A binding site that mixes exposed nonpolar side chains with backbone polar groups and scattered charges poses a chemical problem: a binder must cover the greasy surface without stranding hydrogen-bonding groups away from water. The target here is an HPr family phosphocarrier protein from Eubacteriales, and the binder is an antibody Fv with a heavy chain (HC) and a light chain (LC). All structures and effects on binding are computed, not measured.

Target sequence: MQSKVSTRIHIETVAKVKEFVRVISEQPLDAELRSGRFVVDAKSIMGIFSLNISEPVELVLSGEEEDVEKAMAALSSILV

Starting design: VH: QVQLQQSGPEDVKPGASVKISCKASGYPFISYGIMWNWVKQSPGKGLEWLAHIAFLGFILYNPSLKSRATLTVDKSSSTVYLELRSLTSEDSSVYYCARIYFSLDGPTMDYWGQGTTVTVSS VL: DIVMTQTPSSLPVSLGDQASISCRSSQSIRDFRGIDLVEWYLQKPGQSPKLLIYKASNRASGVPDRFSGSGSGTDFTLKISRVEAEDLGIYYCFQILTGPLTFGAGTKLELK

Numbering runs sequentially along each chain. Initially, HC Met35, His52, Ala54, Phe58 and Phe102 and LC Leu101 gather around the target helix bearing Met46, Gly47, Phe49 and Ser50. HC Tyr32 and Gly33 supply hydrogen bonds, and LC Phe32 lies against the target's strands. Each step is compared with the parent sequence, the best design up to that point.

## Step 1: HC 101 and 102

HC Y101Q + F102K is predicted to diminish binding sharply. In CDR-H3, Tyr101 only grazes target Arg37, whereas Phe102 covers target Met46, Gly47 and Ser50. The variant has no reliable bound structure. A charge on this uncharged patch is a plausible cause, although the substitutions are not separated.

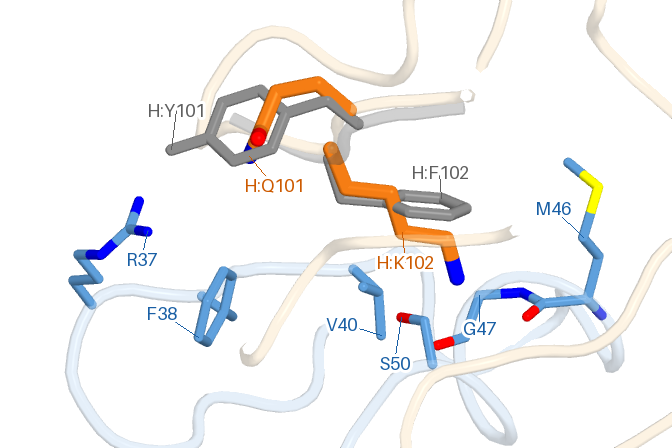
HC Y101Q + F102K, overlaid on the parent pose near target Arg37, Met46, Gly47 and Ser50, with old side chains gray, new ones orange and target residues blue. Each close-up shows one of several predicted models, with close polar atoms joined by dashes; only those that persist from model to model count as bonds in the text.

## Step 2: HC 56 and 102

HC L56S + F102I is computed to be strongly unfavorable. Leu56 in CDR-H2 lightly brushes target Leu51, Ile53 and Ser54, and the variant cannot be placed with confidence. Isoleucine keeps position 102 nonpolar but lacks a flat ring, so hydrophobicity alone may be insufficient there.

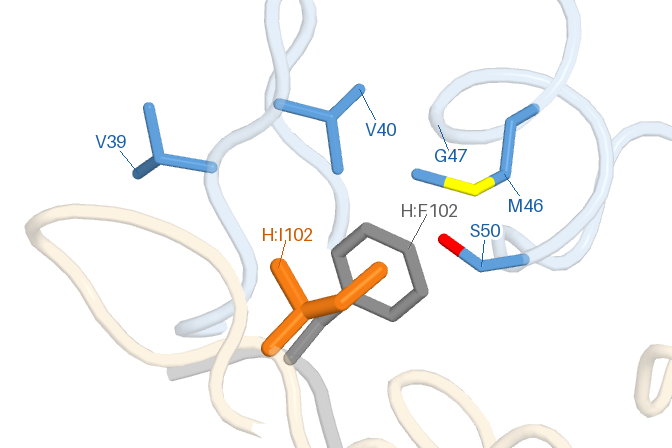
HC F102I beside target Met46, Gly47 and Ser50.

## Step 3: HC 58 and 102

HC F58I + F102E is predicted to be deleterious. It removes the CDR-H2 ring resting on target Val14 and Phe49 as well as the ring over target Gly47, and the binding mode becomes uncertain. Lost aromatic packing or the cost of burying a carboxylate could be responsible.

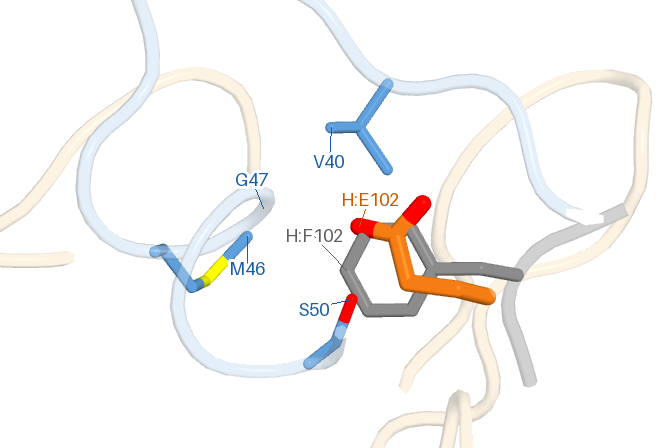
HC F102E beside target Met46, Gly47 and Ser50.

## Step 4: HC 58 and 101

A large loss of binding is predicted for HC F58R + Y101V. No dependable pose emerges. Arginine seems poorly suited to the nonpolar target Val14 and Phe49 that Phe58 covers, although valine might also disturb CDR-H3.

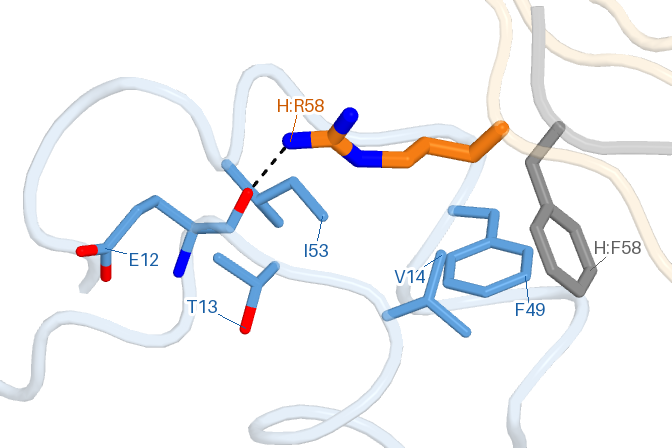
HC F58R near target Val14, Phe49 and Ile53.

## Step 5: HC 32 and 33

HC Y32F + G33L is computed to be highly unfavorable. In the parent's CDR-H1, Tyr32 packs against target Leu51 and Asn52 and hydrogen-bonds to the latter, while Gly33 bonds backbone to backbone with target Ser50. Removing the hydroxyl and crowding this close approach could each explain why no convincing complex forms.

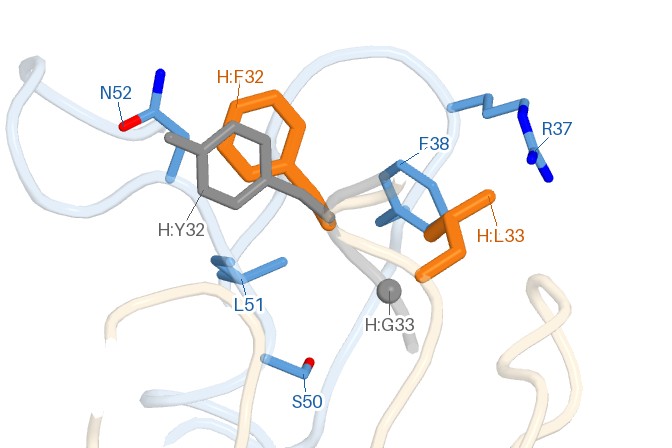
HC Y32F + G33L, overlaid on the parent pose near target Ser50, Leu51 and Asn52.

## Step 6: HC 33 and LC 32

HC G33Y + LC F32A is predicted to be severely deleterious. Again the pose is unresolved. Tyrosine adds bulk where HC Gly33 meets target Ser50, and alanine removes the CDR-L1 ring from target Glu32, Val40 and Asp41. Both glycine replacements are consistent with a lack of room, though neither is tested alone.

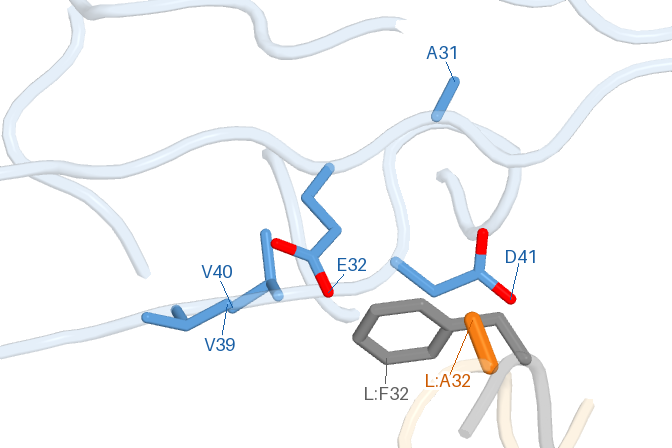
LC F32A beside target Glu32, Val40 and Asp41.

## Step 7: HC 56 and 104

HC L56M + L104A is predicted to be neutral. Met56 settles against target Asn52, Ile53 and Ser54, where leucine had only a glancing approach. Position 104 trades a faint contact with target Arg37 for one with Val39. The extra packing brings no evident net gain, and the parent sequence is retained.

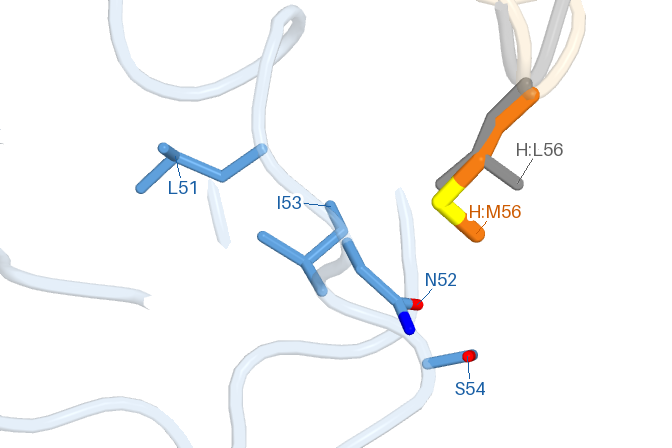
HC L56M beside target Asn52, Ile53 and Ser54.

## Step 8: HC 100 and 102

HC I100L + F102Y is predicted to boost binding. Tyr102 keeps the packing on target Met46, Gly47 and Ser50 and adds a hydrogen bond to the Gly47 backbone. Leu100 reaches target Met46, whereas isoleucine made no persistent contact. Unlike lysine, isoleucine and glutamate at 102, tyrosine preserves the ring, which probably matters. Either substitution may supply the gain, and both enter the parent sequence.

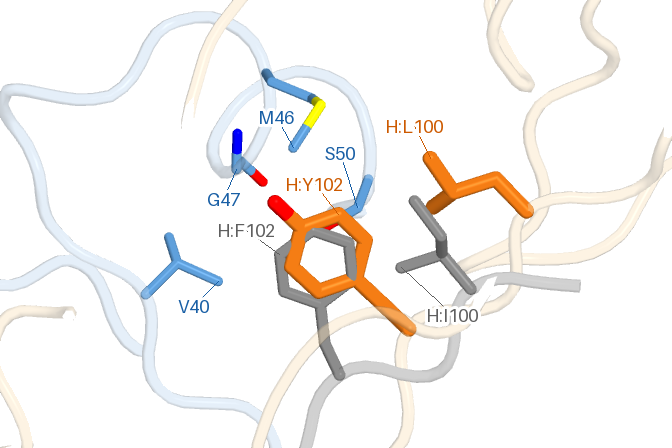
HC I100L + F102Y around target Met46, Gly47 and Ser50.

## Step 9: LC 32 and 98

LC F32A + T98E is computed to be strongly unfavorable. Phe32 spans target Glu32, Val39, Val40 and Asp41; alanine instead meets Lys43 and makes a backbone hydrogen bond to Asp41. Position 98 stays off the target.

LC Arg33 loses its bond to the target Val39 backbone, LC Asp31 approaches the like-charged target Asp41, and HC Ala54 and Leu60 leave target Phe49. New packing of HC Leu104 on target Val39 does not compensate. The ring may therefore help position the whole Fv.

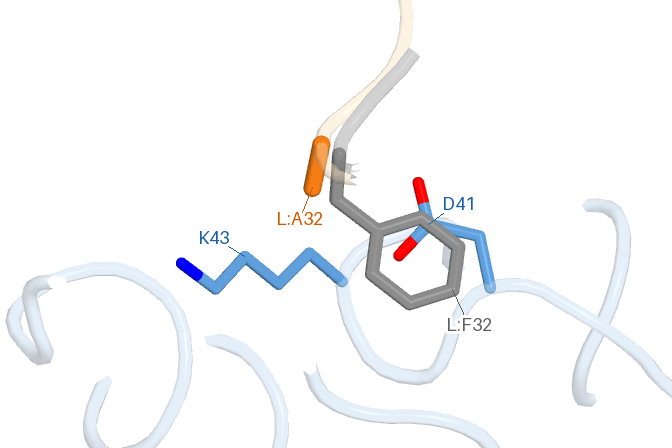
LC F32A near target Asp41 and Lys43, with the parent overlaid on the new pose.

## Step 10: HC 103 and LC 99

HC S103T + LC G99V is predicted to be beneficial. Valine in CDR-L3 packs against target Met46, where glycine had no lasting contact, and HC Leu56 gains packing on target Ser54. Neither serine nor threonine at HC 103 engages the target. Fuller burial of the methionine is a reasonable explanation, but an indirect role for threonine remains possible. Both substitutions are carried forward.

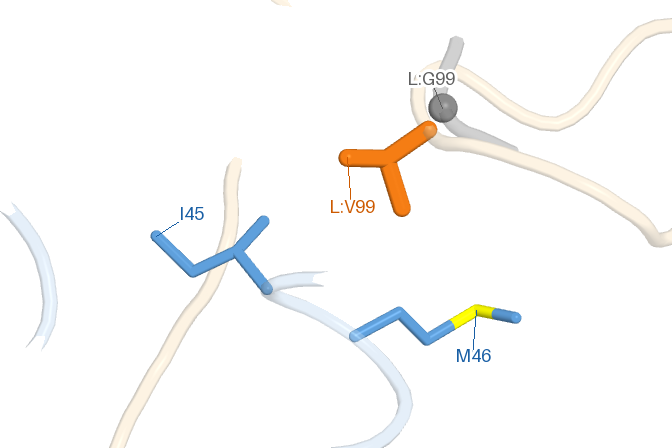
LC G99V beside target Ile45 and Met46.

## Step 11: HC 35 and LC 32

HC M35K + LC F32S is predicted to diminish binding greatly. No credible pose remains. Lysine brings a charge to the position covering target Met46, Phe49 and Ser50, while serine gives up the ring on target Glu32 and Val39 to Asp41. Both plausibly erode nonpolar packing.

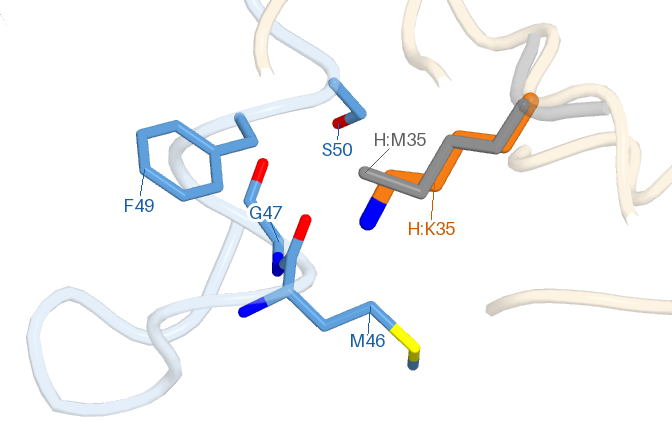
HC M35K, overlaid on the parent pose near target Met46, Phe49 and Ser50.

## Step 12: LC 33 and 101

For LC R33Y + L101I, the computed effect is strongly unfavorable. In the parent, Arg33 hydrogen-bonds to the target Val39 backbone and Leu101 lies against target Met46. The variant's placement is uncertain, so losing arginine's donor groups cannot be distinguished from altering the fit around the methionine.

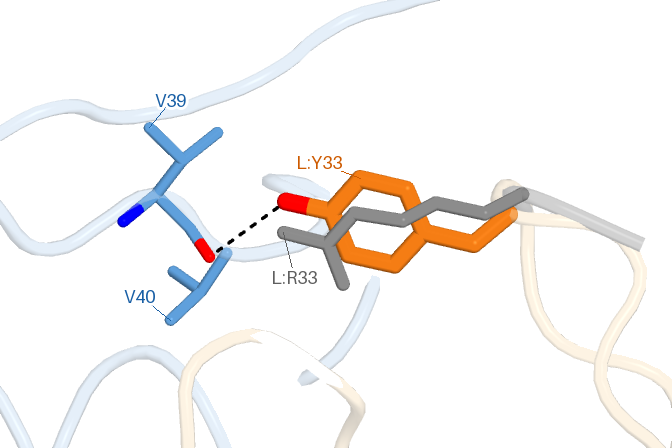
LC R33Y near target Val39 and Val40.

## Step 13: HC 60 and LC 101

HC L60F + LC L101F is predicted to be highly deleterious. HC Leu60 packs against target Ile45, Met46 and Phe49, but phenylalanine there holds no stable contact. LC Phe101 still meets target Met46.

HC Leu104 gains target Phe38, yet HC Met35 leaves target Phe49, HC Leu56 leaves target Asn52, and HC Tyr102 loses its bond to target Gly47. The added bulk may push the helix out of register.

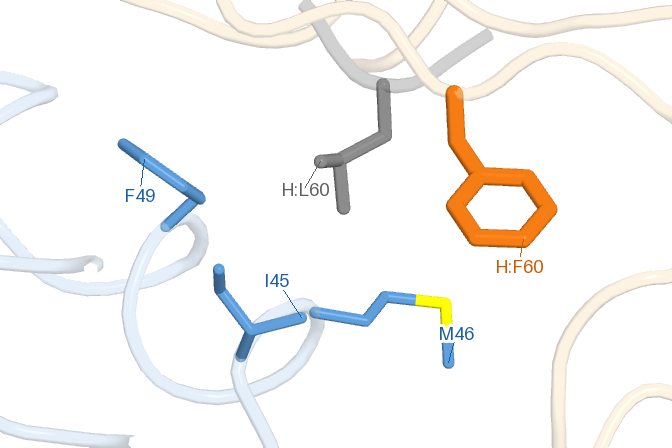
HC L60F near target Ile45, Met46 and Phe49.

## Step 14: HC 35

HC M35F is computed to be favorable. Phenylalanine covers the same target Met46, Phe49 and Ser50 as methionine, perhaps filling the space more snugly and rigidly, without lysine's charge. HC Phe55 gains target Ser50 and Leu51, and HC Leu104 gains target Phe38; HC Leu56 releases target Ile53 and Ser54, and HC Leu60 releases target Met46. The gain belongs to this single substitution, which joins the parent sequence.

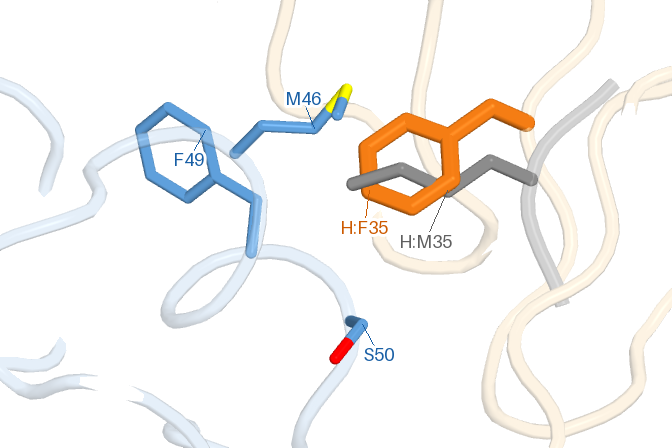
HC M35F against target Met46, Phe49 and Ser50.

## Step 15: HC 104 and LC 30

Predicted binding is essentially unchanged by HC L104E + LC R30L. HC Glu104 replaces leucine's packing on target Arg37 and Phe38 with a salt bridge to Arg37, while LC 30 stays out of contact. The ion pair may merely repay the lost packing and its own desolvation. Neither substitution is kept.

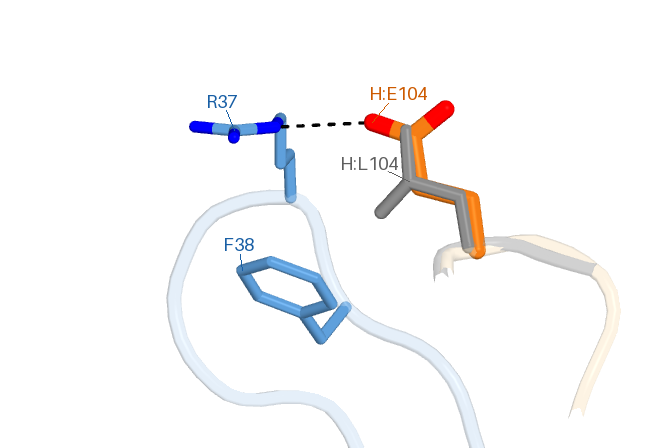
HC L104E beside target Arg37 and Phe38.

## Step 16: HC 101 and 104

HC Y101L + L104E is predicted to be neutral and is not adopted. Here Glu104 forms the salt bridge and also retains packing on target Arg37 and Phe38, still without benefit. Neither residue at 101 steadily touches the target, and the tolerance of leucine suggests that positions 102 and 58 mattered more in steps 1 and 4.

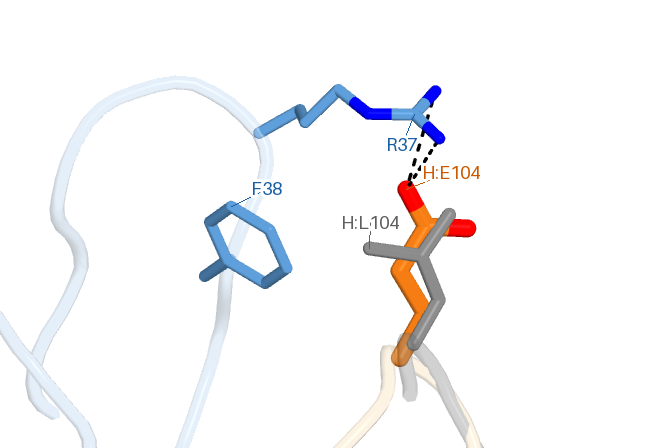
HC L104E with target Arg37 and Phe38.

## Step 17: HC 55 and 104

HC F55Y + L104E is predicted to diminish binding. Glu104 again packs on target Arg37 and Phe38 and pairs with the arginine, but Tyr55 loses the contact that Phe55 makes with target Ser50 and Leu51. Since L104E appears in two neutral variants, the added hydroxyl is the likelier liability.

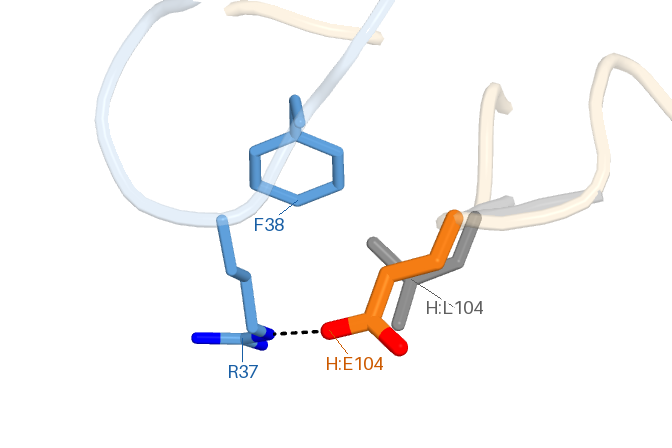
HC L104E next to target Arg37 and Phe38.

## Step 18: LC 32

LC F32Y is computed to be unfavorable. Tyrosine keeps target Glu32, Val40 and Asp41 but loses Val39. LC Arg33 also loses its bond to the target Val39 backbone, and HC Leu104 leaves target Arg37, although HC Pro107 gains target Met46. The hydroxyl finds no hydrogen-bond partner on the target and may displace the loop.

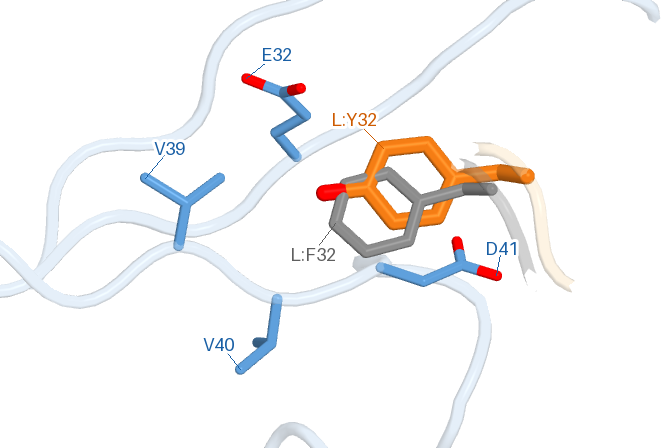
LC F32Y beside target Glu32, Val39, Val40 and Asp41.

## The resulting design

The best design is that of step 14, carrying HC M35F + I100L + F102Y + S103T and LC G99V. It has a confidently modelled interface and is predicted to bind far better than the start.

Final design: VH: QVQLQQSGPEDVKPGASVKISCKASGYPFISYGIFWNWVKQSPGKGLEWLAHIAFLGFILYNPSLKSRATLTVDKSSSTVYLELRSLTSEDSSVYYCARLYYTLDGPTMDYWGQGTTVTVSS VL: DIVMTQTPSSLPVSLGDQASISCRSSQSIRDFRGIDLVEWYLQKPGQSPKLLIYKASNRASGVPDRFSGSGSGTDFTLKISRVEAEDLGIYYCFQILTVPLTFGAGTKLELK

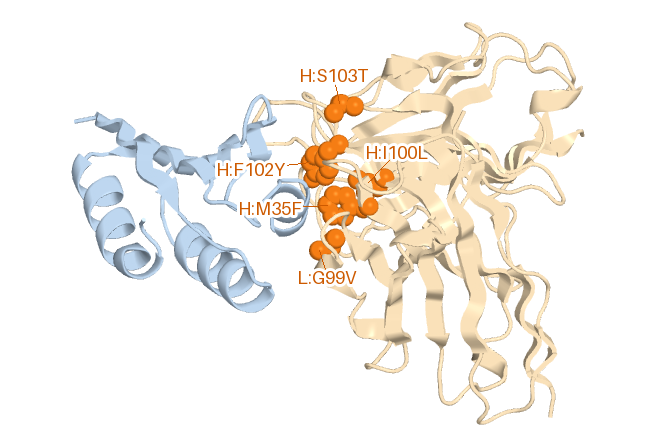
The final complex, with the target pale blue, the binder pale orange and side chains that differ from the start as orange spheres.

The predictions favor a close-fitting, uncharged cover over the target helix from Ile45 to Ser50. Phenylalanine suits HC 35, and tyrosine at HC 102 combines ring packing with a bond to the target Gly47 backbone. HC Phe55 and Phe58 extend the cover to target Leu51 and Val14, while leucines at HC 60 and LC 101 fit around the helix. HC Leu100 and LC Val99 arrive with gains, though their contacts with target Met46 are not evident in the final model.

Around this core, the predictions favor glycine at HC 33 for the backbone approach to target Ser50, HC Tyr32 for target Asn52, and LC Phe32 with Arg33 against the strand bearing target Val39. Many of these preferences rest on paired substitutions and remain inferences.

They disfavor charges at HC 35, 58 and 102, added bulk at HC 33 or at HC 60 and LC 101 together, small residues at LC 32, and hydroxyls on LC Phe32 and probably HC Phe55. A salt bridge to target Arg37 is tolerated but offers no predicted advantage.